# Substitutions in a minibinder against molybdenum cofactor biosynthesis protein 1

The target was molybdenum cofactor biosynthesis protein 1, from Actinopteri.

Target sequence: MQALIMVEPKPLSKRGRASVVDVGGKLVTHHSAVARAAVRHGEKAFKLVSQNQQAKGYALTVSQIAGILAAKQTSSLIPLCHPLTLDKVNVSLQLEESGWFAAIKATCLTSGRTGVEMEALTAASVAALTFYDMCKAVTHDIVIQELKLLSKDFQQAT

Starting minibinder: SLYERVLRLADFFEEEVEKSSDLDSNEKKALSNLAKIFRDILREKEDNDNDNDEDARRFFRKLKRLFMVFLPDSSPDKLDEFLD

Structure prediction before any mutation:
Amino acid sequence: MQALIMVEPKPLSKRGRASVVDVGGKLVTHHSAVARAAVRHGEKAFKLVSQNQQAKGYALTVSQIAGILAAKQTSSLIPLCHPLTLDKVNVSLQLEESGWFAAIKATCLTSGRTGVEMEALTAASVAALTFYDMCKAVTHDIVIQELKLLSKDFQQAT
Amino acid sequence: SLYERVLRLADFFEEEVEKSSDLDSNEKKALSNLAKIFRDILREKEDNDNDNDEDARRFFRKLKRLFMVFLPDSSPDKLDEFLD
């Protein structure tokens, strides 16, 4: 019993194992990531949403909120993602008449030791699913397209 | 009326959003905008036909969920008082 209590699991090494948490002292970095997705919902659904300002505002705002929620809950969904505090979550949707789709962009920022790529991707994914849900009563031909990371960046705090 | 009570809850939600130190400015804008949309829908439904309070109860449940997720320090038991 006593030996089991005193043993701490060691993190994986830097050569493909988990690294020690405190590497290089107390450096803080600012991490950002931008992800995208597109929801092709077709001419009929596009026109219904875009030509009624209340419907447009509702669909875009609900999708935006869902994406923000998802970014905050990424560690509960992606098993190898650790909890982190986000400094900023921005989710935007833009209706694109050329192609009858909603263009989704999710931006996440944090100050810490890890990137926020998965938080941005999760936000874009769930915003896309939510917009799909808003349009599904109108059409069955909805496609979520091109979920991808647009950029990531970090800047060492001085 | 039930609509009026849920409208007051939407106002309270927006006030708590603005006061929060845990929400960033983009979250506050999105949540405030949603509260405004909910109020507009509720007022339209109250004016046109309120023989059935089901829409007001549905929006109450949506607002309660948003409180629990975004403003968890708000007292959930006090939210039910808006329905009395």

Every structure and binding outcome here came from prediction, and none was measured.

## Around the target's I65, I68 and K72

The first step was L31Y, in the binder's second helix, where the leucine had rested against the target's I65. Relative to the running best, at this point the starting design, L31Y did not appreciably alter the predicted association. The tyrosine still met I65, and the binder's I41 reached target Q54, but binder A30 lost I65, and binder F70 lost target I68 and K72. The larger ring seemed to fit by trading contacts, and it was not kept.

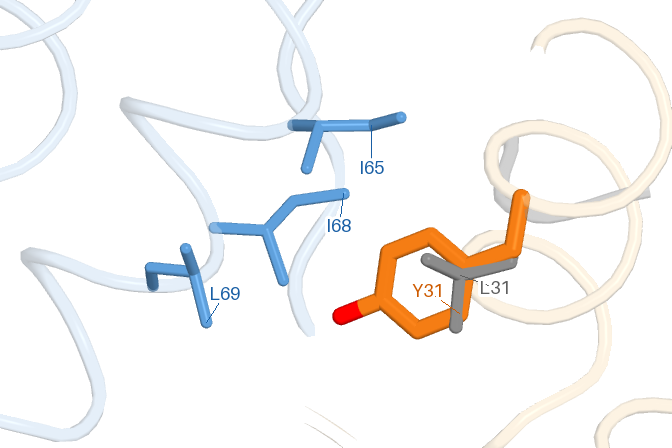
L31Y beside target I65, I68 and L69, with the old side chain gray, the new one orange and target residues blue. These views use one predicted model apiece and draw its polar contacts as dashes; the text counts only contacts that most of the models share.

L31E replaced the same leucine, the partner of target I65, with glutamate. With this substitution, the target was predicted to find the binder a looser partner. No reliable bound arrangement emerged. The likely cost was placing a charge against an isoleucine, which offers nothing to replace the water a carboxylate sheds on burial. L31 stayed.

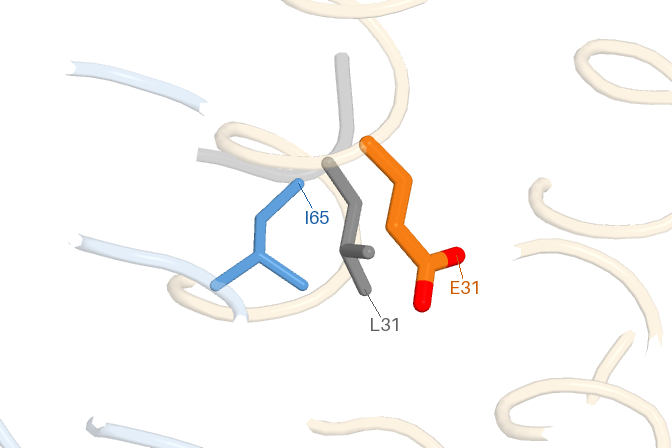
L31E beside target I65.

F67M changed a phenylalanine in the binder's third helix that had no consistent contact with the target. The predicted binding verdict was steady, and F67 was retained. The variant could not be placed on the target with confidence, so there were no contacts to interpret.

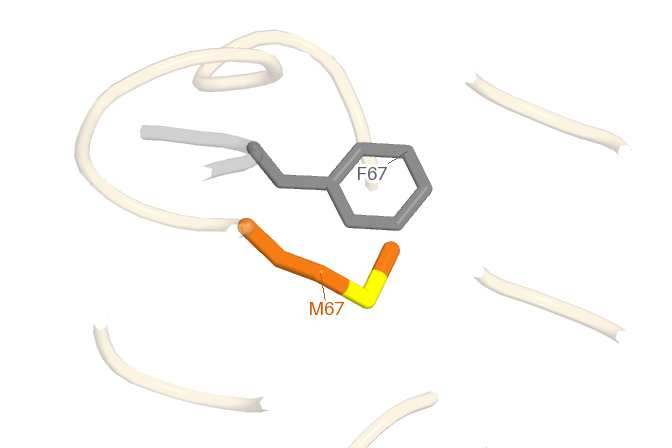
The site of F67M in the binder.

E27H removed a second-helix glutamate that had formed a salt bridge with target K72. In a word, the prediction was neutral. The histidine lay against target I68 and hydrogen-bonded to the backbone of target V89, while binder F70 lost touch with K72. The new contacts may have offset the lost ones, and the running best kept E27.

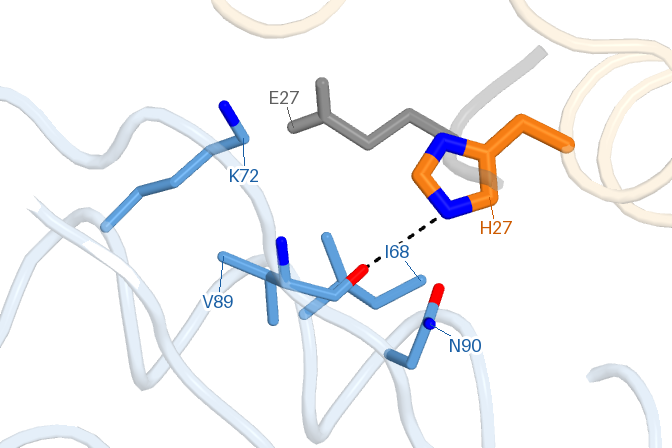
E27H with target I68, K72, V89 and N90.

F70I altered the third-helix phenylalanine that had covered target I68, L69 and K72. Relative to the running best, it left the computed association about the same and was not adopted. Its position on the target was uncertain, but the result suggested that another hydrophobic side chain could stand in for the ring.

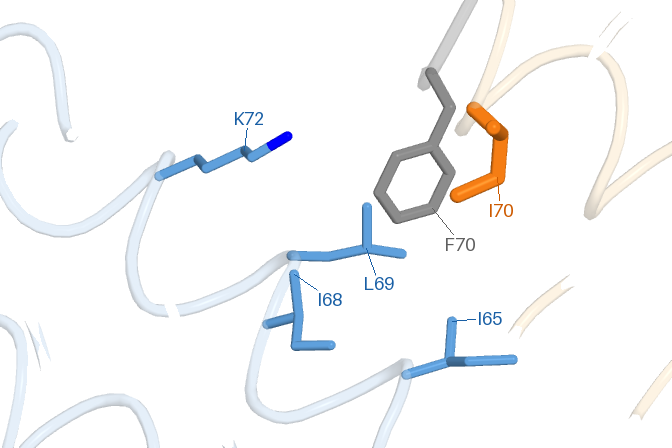
F70I with target I65, I68, L69 and K72.

D84N neutralized the side chain of the binder's C-terminal residue, which had no lasting contact with the target. The target was expected to find this binder an essentially unchanged partner. The asparagine also stayed out of the interface, probably explaining the indifference, and D84 remained.

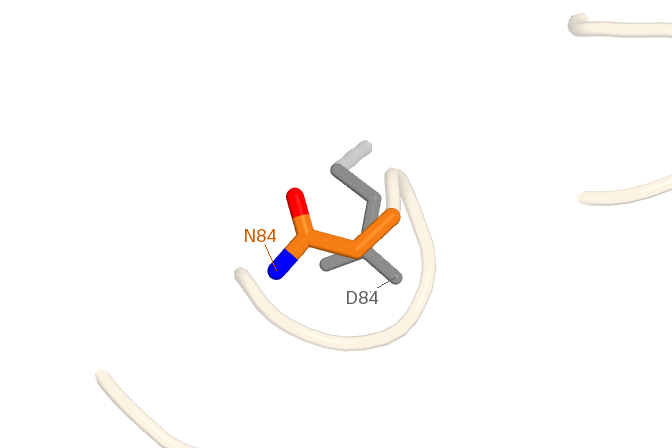
The site of D84N in the binder.

F70K put a lysine in place of the ring that lay across target I68, L69 and K72. The verdict was that predicted binding worsened, and the substitution was dropped. No dependable complex was obtained. Since isoleucine had been tolerated, charge was a likelier problem than the missing ring: lysine would have faced hydrophobic side chains and the positive charge of K72.

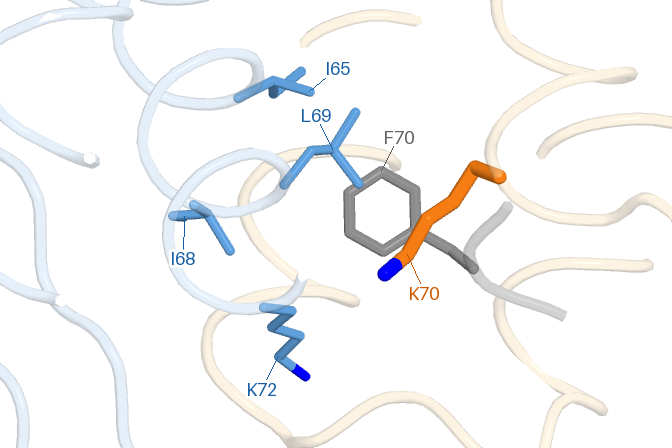
F70K with target I65, I68, L69 and K72.

## The target's helical face and neighboring strand

A30L/L34P/L66E/V69I changed the binder's second and third helices together. A30 had touched target Q64 and I65, L34 had met T61, L66 had only grazed I65, and V69 had rested on L69. In a word, the predicted result was worse, and none of these substitutions was kept. The bound arrangement was unresolved. A proline in mid-helix could have broken backbone hydrogen bonding, and the glutamate could have brought charge near I65, but no single substitution could be blamed.

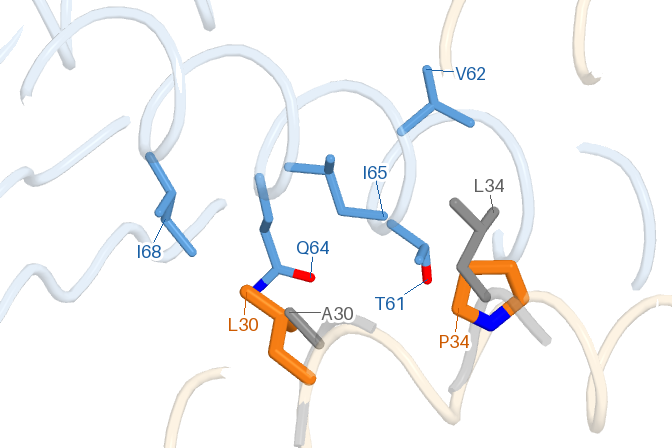
A30L/L34P with target T61, V62, Q64, I65 and I68.

N26W enlarged a residue near the start of the binder's second helix, which had touched N90 on a target strand. Relative to the running best, it made no clear difference to the modelled association. The tryptophan spanned target K88 and N90, while binder L34 lost target T61. Wider coverage of the strand may have been balanced by that loss, and N26 stayed.

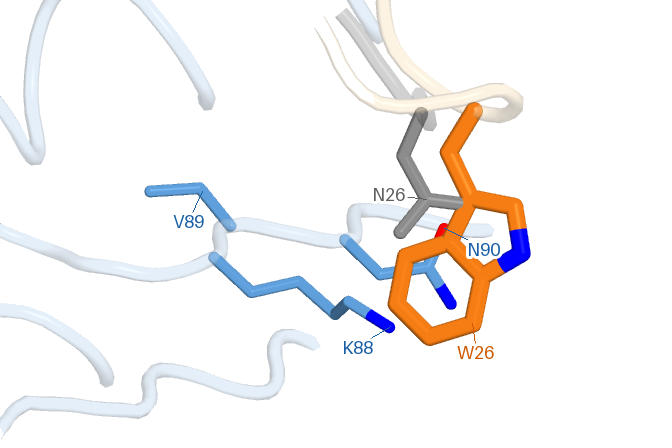
N26W with target K88, V89 and N90.

## Behind the contact surface

L7M changed a leucine in the binder's first helix that made no regular contact with the target. The target was predicted to find this variant a tighter partner, and it became the running best. The methionine made no regular contact either. Elsewhere, binder D40 gained a hydrogen bond to target Y58 and binder L66 met target L69, while binder L34 lost target T61. The effect was presumably indirect, perhaps a repacking of the helices that adjusted the face they presented.

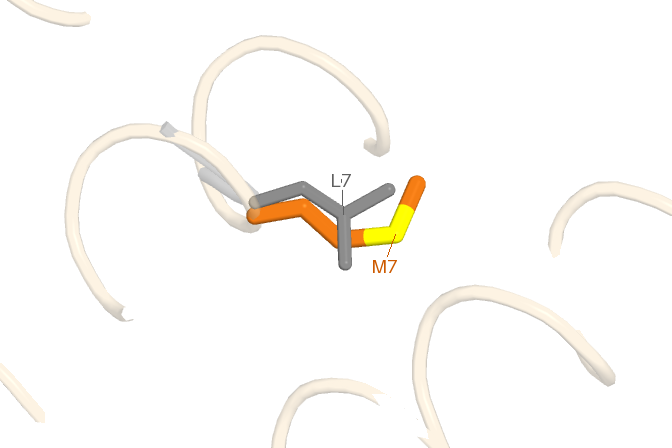
The site of L7M, with the old binder laid onto the new pose.

R61D, made on the L7M design, reversed a third-helix charge that had no stable partner on the target. The verdict on predicted binding was steady, so R61 was retained. The aspartate found no partner either, suggesting that the target was insensitive to charge at this position.

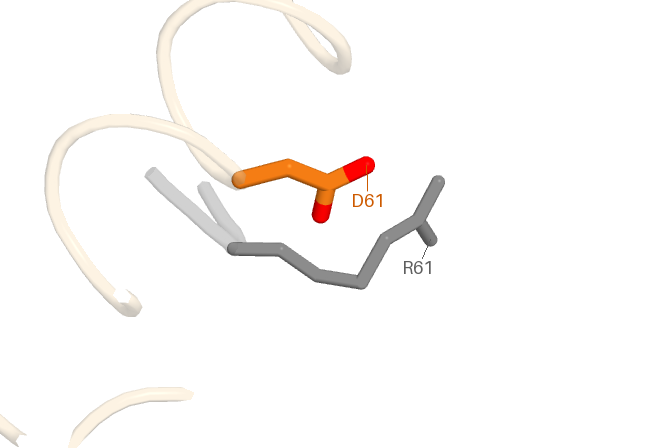
The site of R61D in the binder.

## The second helix and its surroundings

E27Y/A30G/L34S/F70Y came next. In the running best, binder E27 only brushed target V89, binder A30 and L34 both sat against target I65, and binder F70 covered target I68, L69 and K72. Put briefly, the prediction was far worse, and the set was discarded. No trustworthy placement on the target emerged. Glycine and serine would have removed hydrophobic surface from I65 and may have destabilized the helix, although their effects could not be separated from those of the tyrosines.

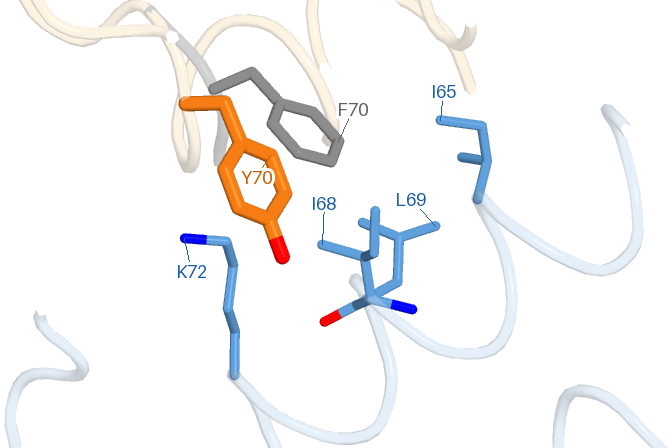
F70Y with target I65, I68, L69 and K72, the variant laid onto the earlier design's pose.

N26D/A30P/L31M/F38I fell entirely within the binder's second helix. N26 had only skimmed target N90, A30 and L31 had leaned on target I65, and F38 had no consistent target contact. Relative to the running best, the set strengthened the predicted association, and it was carried forward with L7M.

Binder D26 now lay against target K88 and N90, with a salt bridge to the former and a hydrogen bond to the latter. P30 met target Q64, M31 kept target I65, and I38 remained off the interface. Binder E27, L34 and I37 gained contacts with target I68, Y58 and G57, respectively. In exchange, I37 lost target T61, and the hydrogen bonds from binder D40 to target Y58 and binder R65 to target Q73 disappeared.

The new charge pair was a plausible contributor, though no step isolated it. Proline may have been tolerated because position 30 lay nearer the start of the helix than position 34, and prolines generally disturb a helix less toward its start.

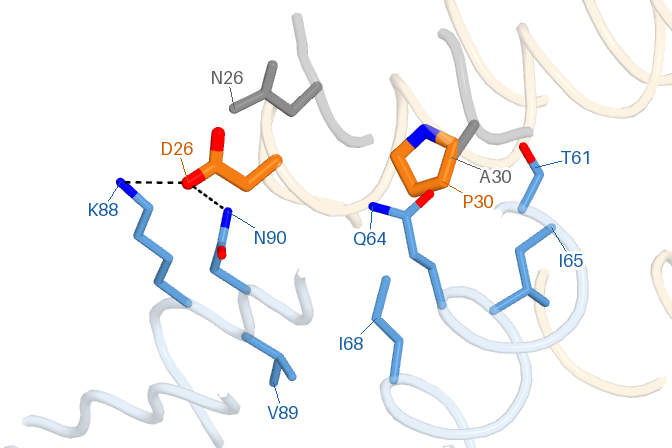
N26D/A30P with target T61, Q64, I65, I68, K88, V89 and N90.

## The supporting helix and the interface edges

F12L shrank a residue in the binder's first helix that had no persistent contact with the target. In a word, the prediction was better, and F12L joined the running best. The leucine did not engage the target, and no contacts changed elsewhere, so the contacts did not explain the gain.

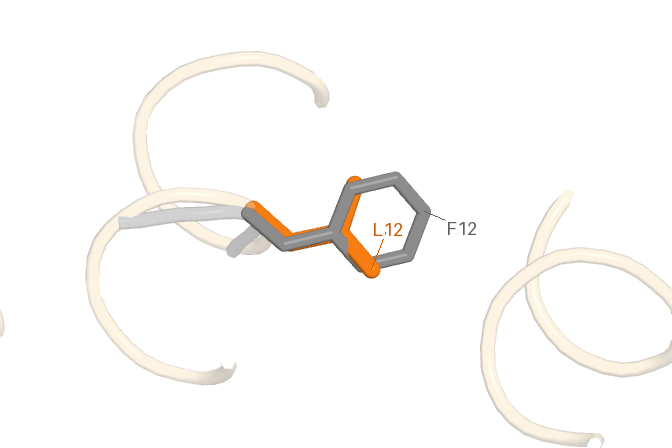
The site of F12L in the binder.

E44D shortened a second-helix side chain that had hydrogen-bonded to target Q54. The target was expected to find the binder much the same partner as before. Aspartate preserved the hydrogen bond, suggesting that either acid could reach Q54, and E44 was kept.

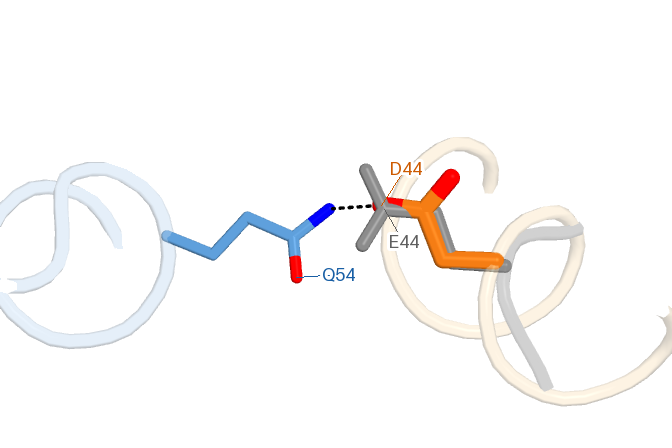
E44D beside target Q54.

V69A trimmed the binder's third-helix valine, which had rested on the target's L69. The verdict was that predicted binding improved, and the substitution was carried forward. The alanine still touched L69, and binder L66 gained a contact with target I65. A smaller side chain may have let the helix settle closer, and alanine also generally suits a helix better than valine does.

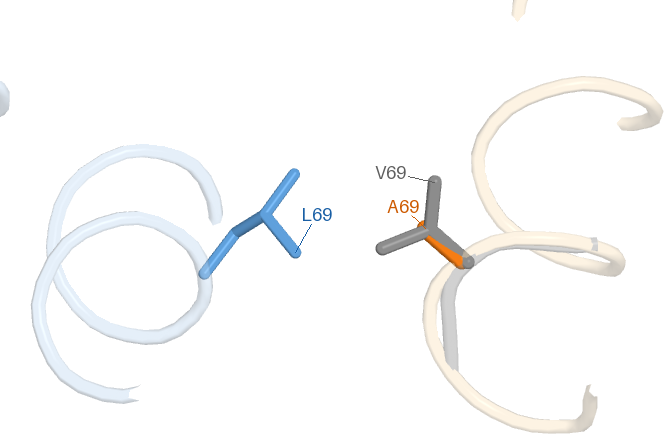
V69A beside target L69, with the old binder laid onto the new pose.

## The interface as a whole

The overall best design carried L7M/F12L/N26D/A30P/L31M/F38I/V69A. It was predicted to be a far better binder than the starting design, and its interface was modelled with confidence.

Final sequence: SLYERVMRLADLFEEEVEKSSDLDSDEKKPMSNLAKIIRDILREKEDNDNDNDEDARRFFRKLKRLFMAFLPDSSPDKLDEFLD

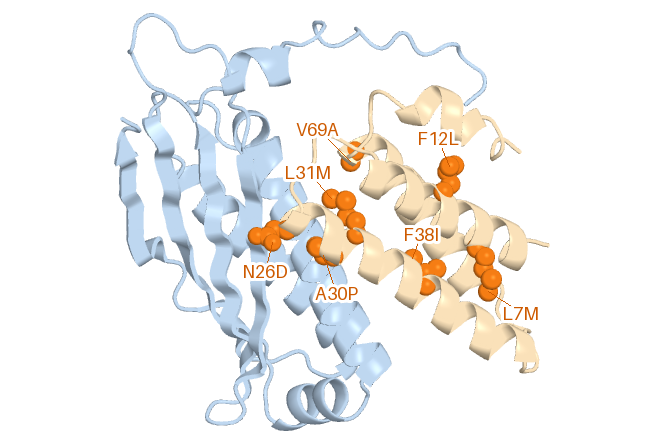
The whole final complex, with the target pale blue, the binder pale orange and side chains that differ from the start as orange spheres.

The predictions favored a hydrophobic surface against the target's I65, I68 and L69. Binder P30, M31, L34, L66 and F70 gathered around I65, with F70 extending to I68, L69 and K72. Positions 31 and 70 accepted more than one sizeable, uncharged side chain, whereas position 69 did better with alanine than with valine. Farther along, binder L34, I37 and F59 lay against target Y58, and binder I41 met target Q54.

Around this center, the favored design supplied polar partners. Its acidic D26 paired with target K88 and N90, with binder D24 also touching K88. Binder E27 engaged target K72 and the backbone of V89, although histidine had served about as well in the starting design. Binder K62 hydrogen-bonded to target Y58, and either acid at position 44 reached target Q54. The predictions also rewarded conservative hydrophobic substitutions at binder positions 7 and 12, away from the target.

The clearest thing to avoid was charge on the hydrophobic patch, as with glutamate at binder position 31 or lysine at 70. More tentatively, because they appeared only in combinations, the predictions argued against proline or serine at 34, glycine at 30 and glutamate at 66.